Interviewer: The target is a heavy-metal-associated domain-containing protein from Lactobacillales, and the binder is a nanobody, each numbered sequentially along its chain.

Target: MKQVISIENMSCQNCAKHVTEQLKALPGVSQVEVSLEDNVAQVETNQEHSLQDYQAALEDTIYKAIAVN

Starting design: EVQLAESGGGLVEPGGSLRLSCAASGRIFYISYMGWGRQAPGKQRELVATISSSGRALYVDSVKGRFTISRDNAKNTVYLQMNSLKPEDTAVYYCNALAYDEDDDPEDSWGQGTQVTVSS

Predicted starting complex, target first:
Amino acid sequence: MKQVISIENMSCQNCAKHVTEQLKALPGVSQVEVSLEDNVAQVETNQEHSLQDYQAALEDTIYKAIAVN
Amino acid sequence: EVQLAESGGGLVEPGGSLRLSCAASGRIFYISYMGWGRQAPGKQRELVATISSSGRALYVDSVKGRFTISRDNAKNTVYLQMNSLKPEDTAVYYCNALAYDEDDDPEDSWGQGTQVTVSS
Repeated sequence: MKQVISIENMSCQNCAKHVTEQLKALPGVSQVEVSLEDNVAQVETNQEHSLQDYQAALEDTIYKAIAVN
Repeated sequence: EVQLAESGGGLVEPGGSLRLSCAASGRIFYISYMGWGRQAPGKQRELVATISSSGRALYVDSVKGRFTISRDNAKNTVYLQMNSLKPEDTAVYYCNALAYDEDDDPEDSWGQGTQVTVSS
């Protein structure tokens, strides 16, 4: 299944790398694709995650998950 | 570079318990999450449990209520308490950590693995 997460503070080239690696912490995630233009991460997962799970995955960073669409 | 050393694997009967440990060492600026993955024969390695630096744990659905992840930040060590083990839990279990160096570059590191076999 695919979840799309709106993420604030992604403004640099390394932002996509940081967000990608942090979101791989979520069990069941197989693919993460980040769009800096759209301020989203697309997550392929076999286990649905809540906004709070995404916030926890990014808690050590400046990036903030604000919505799961 | 981060080095991860697992211990605690073995052979156990269904319904039994094992406790896995993993210590991180090497050049560490900071560690974000730590976790455990497993790879069963013929399958891809998958994360089973992760724990954030503040202690928030996430699990794959198949192990919820049976496995408990914990971590000791002072020792850079993560643990996996595995209870009510089933034959389908048979796999090589790998320690996992996401570490950042002083240049803020993330490195996703995995250990060498420890065999867990659940068999009657």

How does the binder sit?

Designer: All structures and binding outcomes here are model predictions, not measurements. The binder lies across a largely helical surface, with CDR3 against target K17, H18, E21 and Q22. CDR1 reaches target Q22, A25 and D60, while CDR2 runs from the acidic E59 and D60 past A56 to P27. Binder Y59 and D61 hydrogen-bond to target Q47.

Interviewer: Does S32->I in CDR1 push predicted affinity up or down?

Designer: Far down. Binder S32 hydrogen-bonds to target Q22 and D60, and with isoleucine the model cannot place the binder reliably. A bulkier side chain with no hydroxyl probably suits this polar spot poorly.

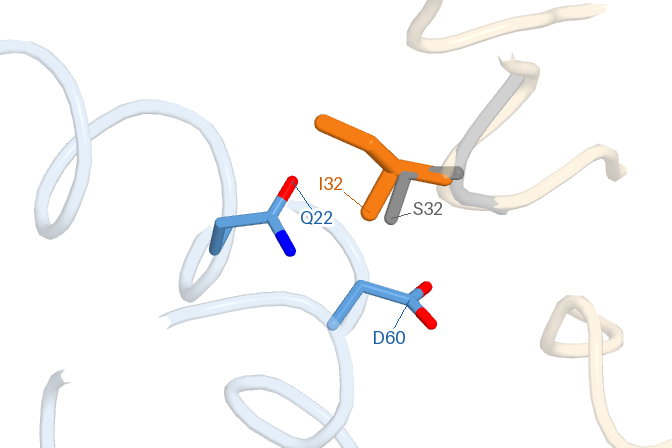
Binder S32->I overlaid on the earlier pose near target Q22 and D60, with the old side chain gray, the new one orange and target residues blue. These views use one predicted model apiece and draw its polar contacts as dashes; the description keeps to bonds found in a majority of the models.

Interviewer: Would S32->L + S52->R + Y59->R be a gain or a loss?

Designer: A large predicted loss, with no dependable pose. Originally, binder S32 bonds to target Q22 and D60, S52 to target E59, and the Y59 backbone to target Q47. Losing the S32 hydroxyl again is suspect, but the three effects cannot be separated.

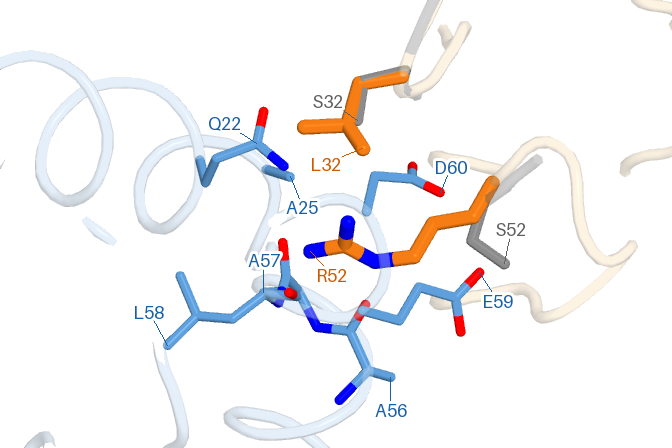
S52->R and S32->L overlaid on the earlier pose near target Q22, E59 and D60.

Interviewer: Is the binder improved by L58->R in CDR2?

Designer: It appears not; predicted binding is far worse. The leucine rests against target P27 and D53, while arginine leaves the pose uncertain. Despite that nearby aspartate, the site seems to prefer a nonpolar group.

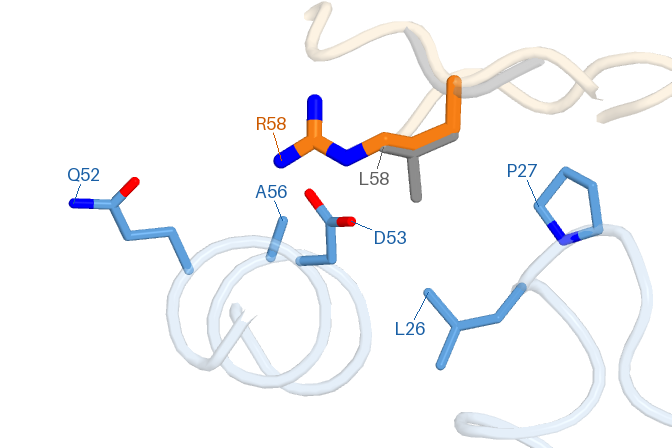
L58->R overlaid on the earlier pose near target L26, P27 and D53.

Interviewer: Is Y100->H + D104->V + P106->T in CDR3 bad news for binding?

Designer: Yes, very bad in the model. Binder Y100 bonds to target Q22, the D104 backbone bonds to H18, and P106 lies against K17, H18 and E21. Changing all three leaves no trustworthy pose, perhaps because the loop loses its fit to this helix.

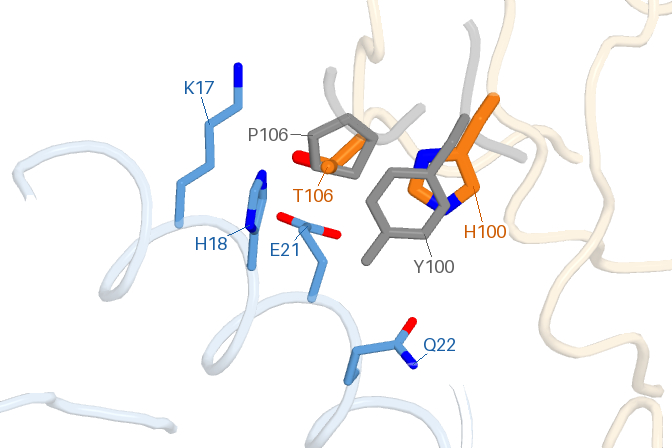
P106->T and Y100->H overlaid on the earlier pose near target K17, H18, E21 and Q22.

Interviewer: Which way does R56->T in CDR2 move predicted affinity?

Designer: Up, making this the best design so far. Threonine keeps the contact with target A56 and trades a hydrogen bond to the Q52 backbone for one to E59. Its short hydroxyl side chain seems well placed for that carboxylate. Binder Y100 also gains contact with target H18, though binder S54 loses its backbone bond to E59.

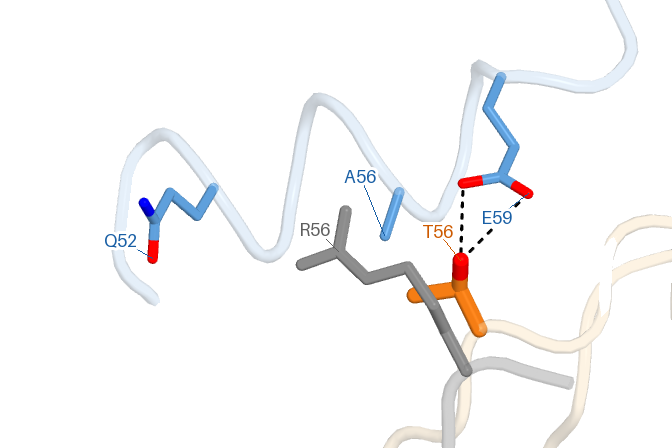
R56->T with target Q52, A56 and E59.

Interviewer: With T56 in place, is neighbouring S54->N a gain or a loss?

Designer: A predicted loss, so serine stays. Asparagine still hydrogen-bonds to target E59 and even adds packing there, so the contacts do not explain the drop.

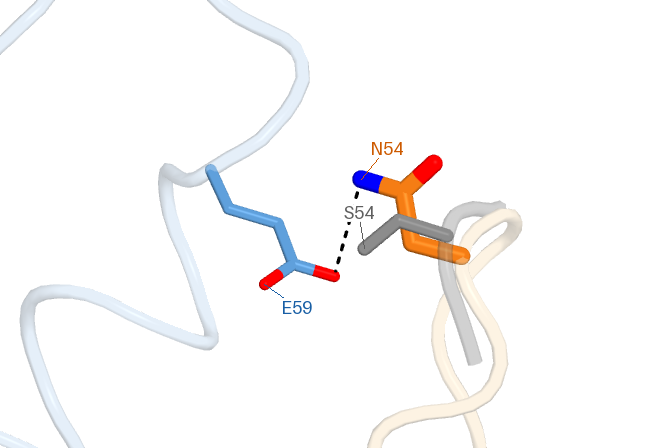
S54->N with target E59.

Interviewer: Does Y30->F in CDR1 improve the binder?

Designer: It appears so in the model, and it is carried forward. Tyrosine only grazes target D60, whereas phenylalanine settles against it, as does binder S32. Removing the hydroxyl may let the ring sit closer.

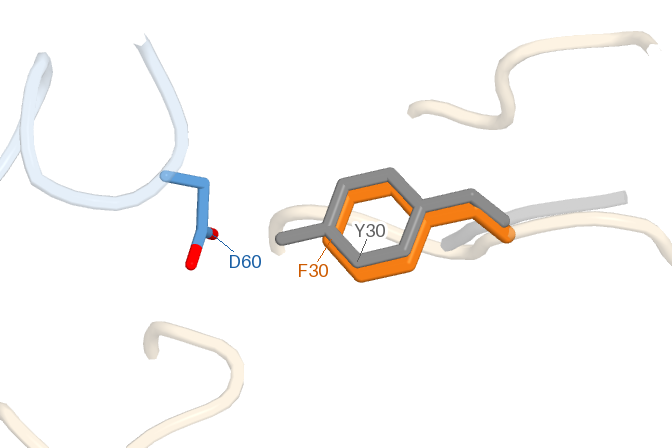
Y30->F with target D60.

Interviewer: Is Y100->T bad news?

Designer: Yes, predicted binding falls sharply and the pose becomes unreliable. Binder Y100 covers target H18 and Q22 and hydrogen-bonds to Q22. Threonine has a hydroxyl too, but probably lacks the reach and broad ring surface to do the same job.

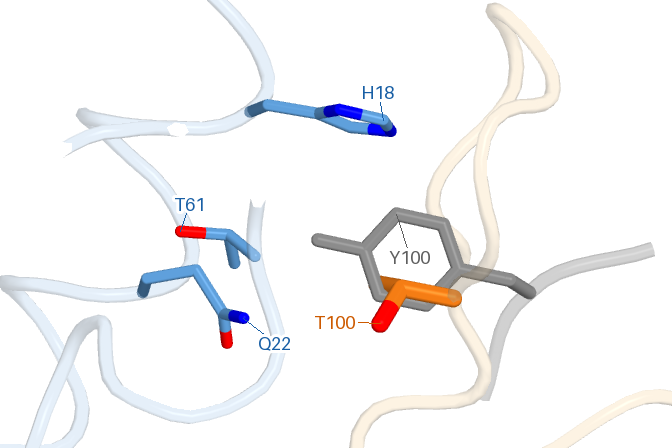
Y100->T with target H18, Q22 and T61.

Interviewer: Does S54->R send predicted affinity up or down?

Designer: Up, giving the best design so far. Serine bonds to target E59; arginine bonds to its backbone and lies along the residue. Binder L58 also gains target L26 and A56, and binder V60 gains P27. Since asparagine adds packing without benefit, positive charge beside target E59 and D60 is a plausible explanation.

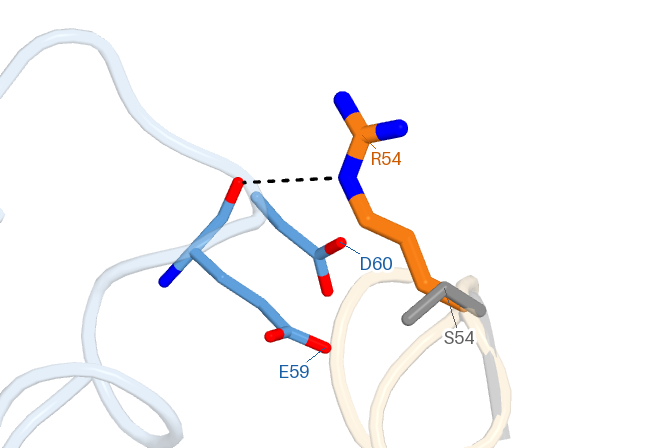
S54->R with target E59 and D60.

Interviewer: Would Y33->I + S52->T + L58->F be a gain or a loss?

Designer: A predicted gain, and all three are kept. Binder I33 retains contact with target Q22 and A25, but gives up the tyrosine's packing on A57 and bonds to the A56 and A57 backbone. Binder F58 adds A57 to the leucine's contacts with target L26, P27, D53 and A56, while T52 preserves the bond to E59.

The larger ring may fill space the tyrosine vacates, though no single mutation can take the credit. The gain comes despite binder T50 and V60 losing some packing, and binder D108 sitting near the like-charged target E21.

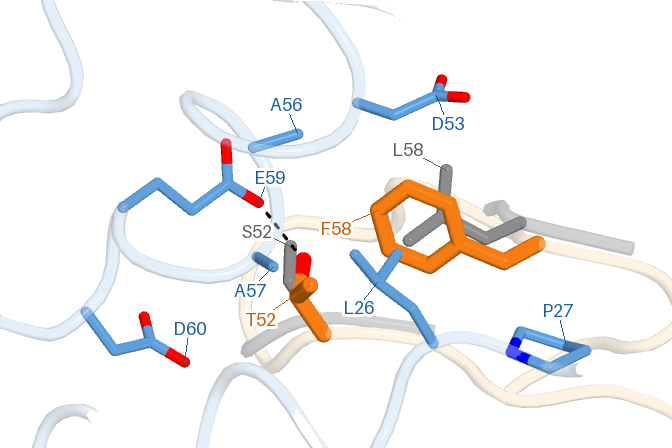
L58->F and S52->T with target L26, P27, A56, A57 and E59.

Interviewer: Is that design improved by F30->E + T56->R + E102->D?

Designer: It appears not; predicted binding worsens. Binder position 30 loses contact with target D60, position 56 loses its bond to E59, and S53 loses its backbone bond to D60. Position 102 has no lasting contact either way. Undoing two earlier gains probably contributes, and glutamate may be repelled by D60.

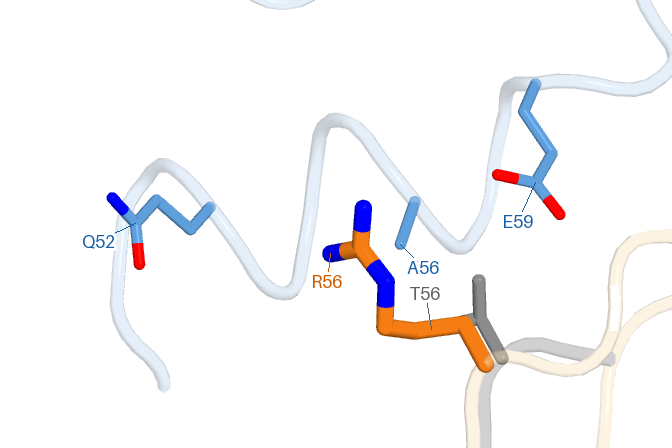
T56->R with target Q52, A56 and E59.

Interviewer: Is F30->R + F58->E + D108->Q bad news?

Designer: Yes, it is predicted to be far worse, with no convincing pose. It removes one ring from target D60 and another from the largely nonpolar patch around P27, putting an acid near target D53. Any relief of repulsion between binder D108 and target E21 is hidden in the combined result.

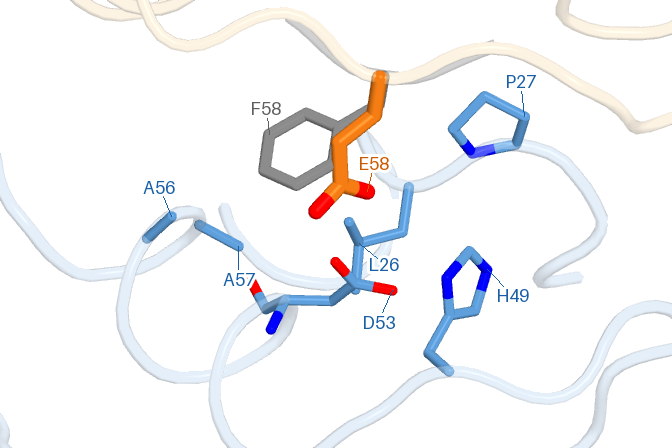
F58->E overlaid on the earlier pose near target L26, P27, D53, A56 and A57.

Interviewer: Does D104->N move predicted affinity up or down?

Designer: Neither direction, it seems, so aspartate stays. Both residues bond to target H18 through their backbone, which may be why the charge matters little.

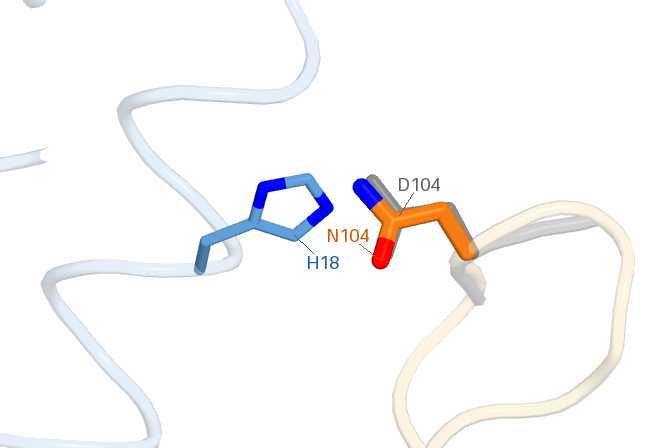
D104->N with target H18.

Interviewer: Is S53->T + Y100->E + P106->D a gain or a loss?

Designer: A large predicted loss. Binder E100 loses target Q22 and scarcely reaches H18, D106 loses K17, and T53 keeps its side-chain bond to D60 but not the backbone one. Binder S32 and D104 also lose bonds, to D60 and H18 respectively. Replacing two rings with acids near target E21 plausibly loosens CDR3.

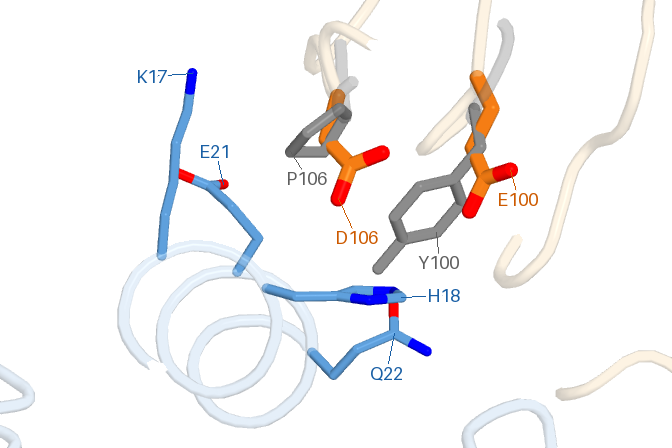
P106->D and Y100->E with target K17, H18, E21 and Q22.

Interviewer: Does T52->H + S53->H + L98->N improve the binder?

Designer: It appears not; modelled binding is much weaker. The histidines lose the bonds to target E59 and D60, with H52 resting on A57 instead. Binder N98 trades packing on target E21 and Q22 for a bond to E21, and binder F30, S32 and L47 lose packing. The histidines may be too bulky for places that suit small hydroxyls.

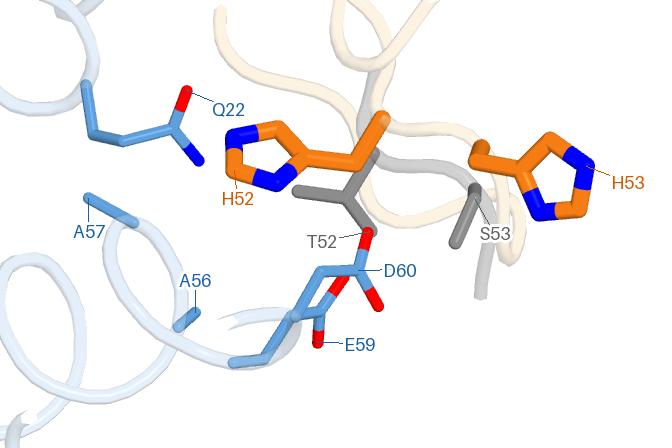
T52->H and S53->H with target A57, E59 and D60.

Interviewer: Is R54->K bad news?

Designer: No, neither good nor bad in the prediction, and arginine stays. In the best design so far, R54 also forms a salt bridge with target D60. Lysine lacks that bridge but keeps the E59 contacts, suggesting that a long, positive side chain is enough.

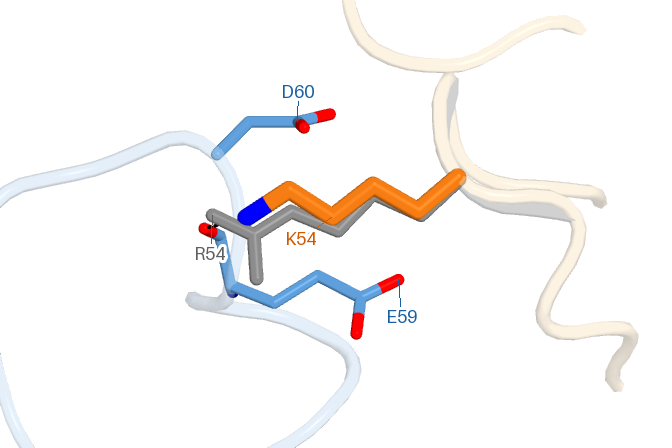
R54->K with target E59 and D60.

Interviewer: Does F58->Y push predicted affinity up or down?

Designer: Far down. Tyrosine keeps most of the ring's contacts and adds a bond to the target D53 backbone, but loses A57. Accommodating the hydroxyl may shift the ring or bury a polar group at a cost the new bond does not repay.

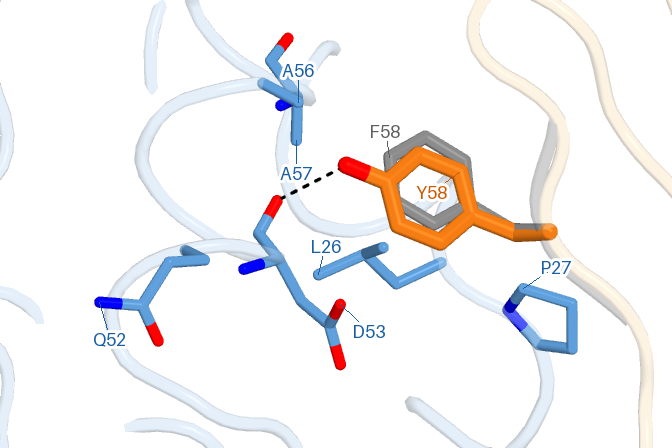
F58->Y with target L26, P27, D53, A56 and A57.

Interviewer: Would R54->P + Y100->R + D104->G be a gain or a loss?

Designer: A large predicted loss. Binder R100 bonds to target H18 and makes a salt bridge with D60, but leaves Q22. P54 keeps only packing on target E59, and G104 loses the backbone bond to H18. Binder S53 also loses its bonds to D60, and S32 its packing there, so the new salt bridge may come at the expense of the existing network.

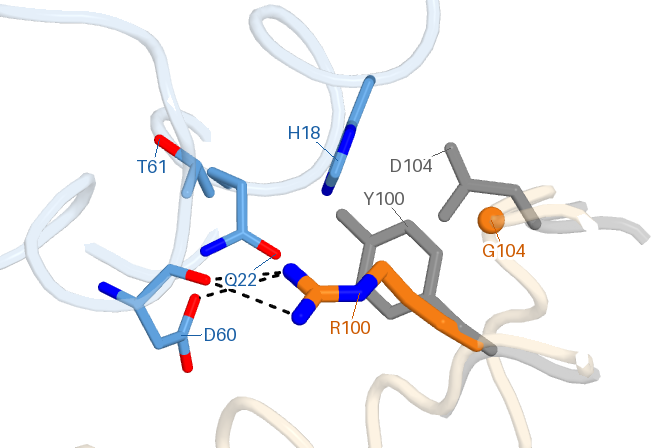
Y100->R and D104->G with target H18, Q22 and D60.

Interviewer: Which design is best overall?

Designer: The one carrying Y30->F + Y33->I + S52->T + S54->R + R56->T + L58->F. It has a confidently modelled interface and is predicted to bind far better than the start.

Final design: EVQLAESGGGLVEPGGSLRLSCAASGRIFFISIMGWGRQAPGKQRELVATITSRGTAFYVDSVKGRFTISRDNAKNTVYLQMNSLKPEDTAVYYCNALAYDEDDDPEDSWGQGTQVTVSS

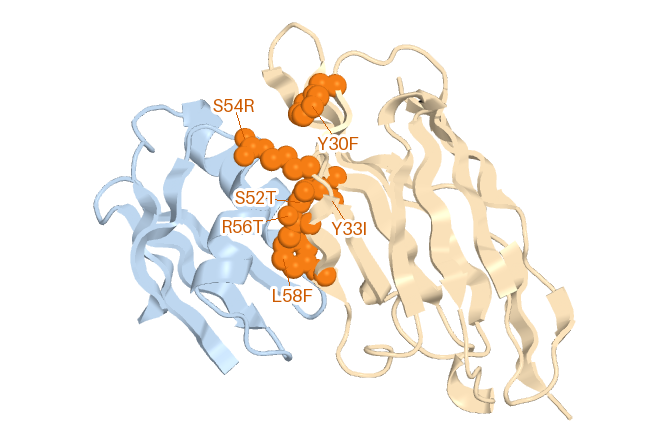
The final complex, with the target pale blue, the binder pale orange and side chains that differ from the start as orange spheres.

Interviewer: What does this target want from a binder?

Designer: Around target E59 and D60, the predictions favor small hydroxyl side chains at binder positions 32, 52, 53 and 56, arginine or lysine at 54, and phenylalanine at 30. Against the patch formed by target L26, P27, A56 and A57, they favor a nonpolar residue at binder 58, with F58 alongside I33 in the best combination. Along the target's K17 to Q22 stretch, they favor keeping binder Y100, and probably L98 and P106, although those two change only in combinations.

They disfavor bulky nonpolar residues at binder 32, a charge or hydroxyl at 58, and loss of the tyrosine at 100. An added hydrogen bond or salt bridge is not expected to help if it costs the packing and bonds already there.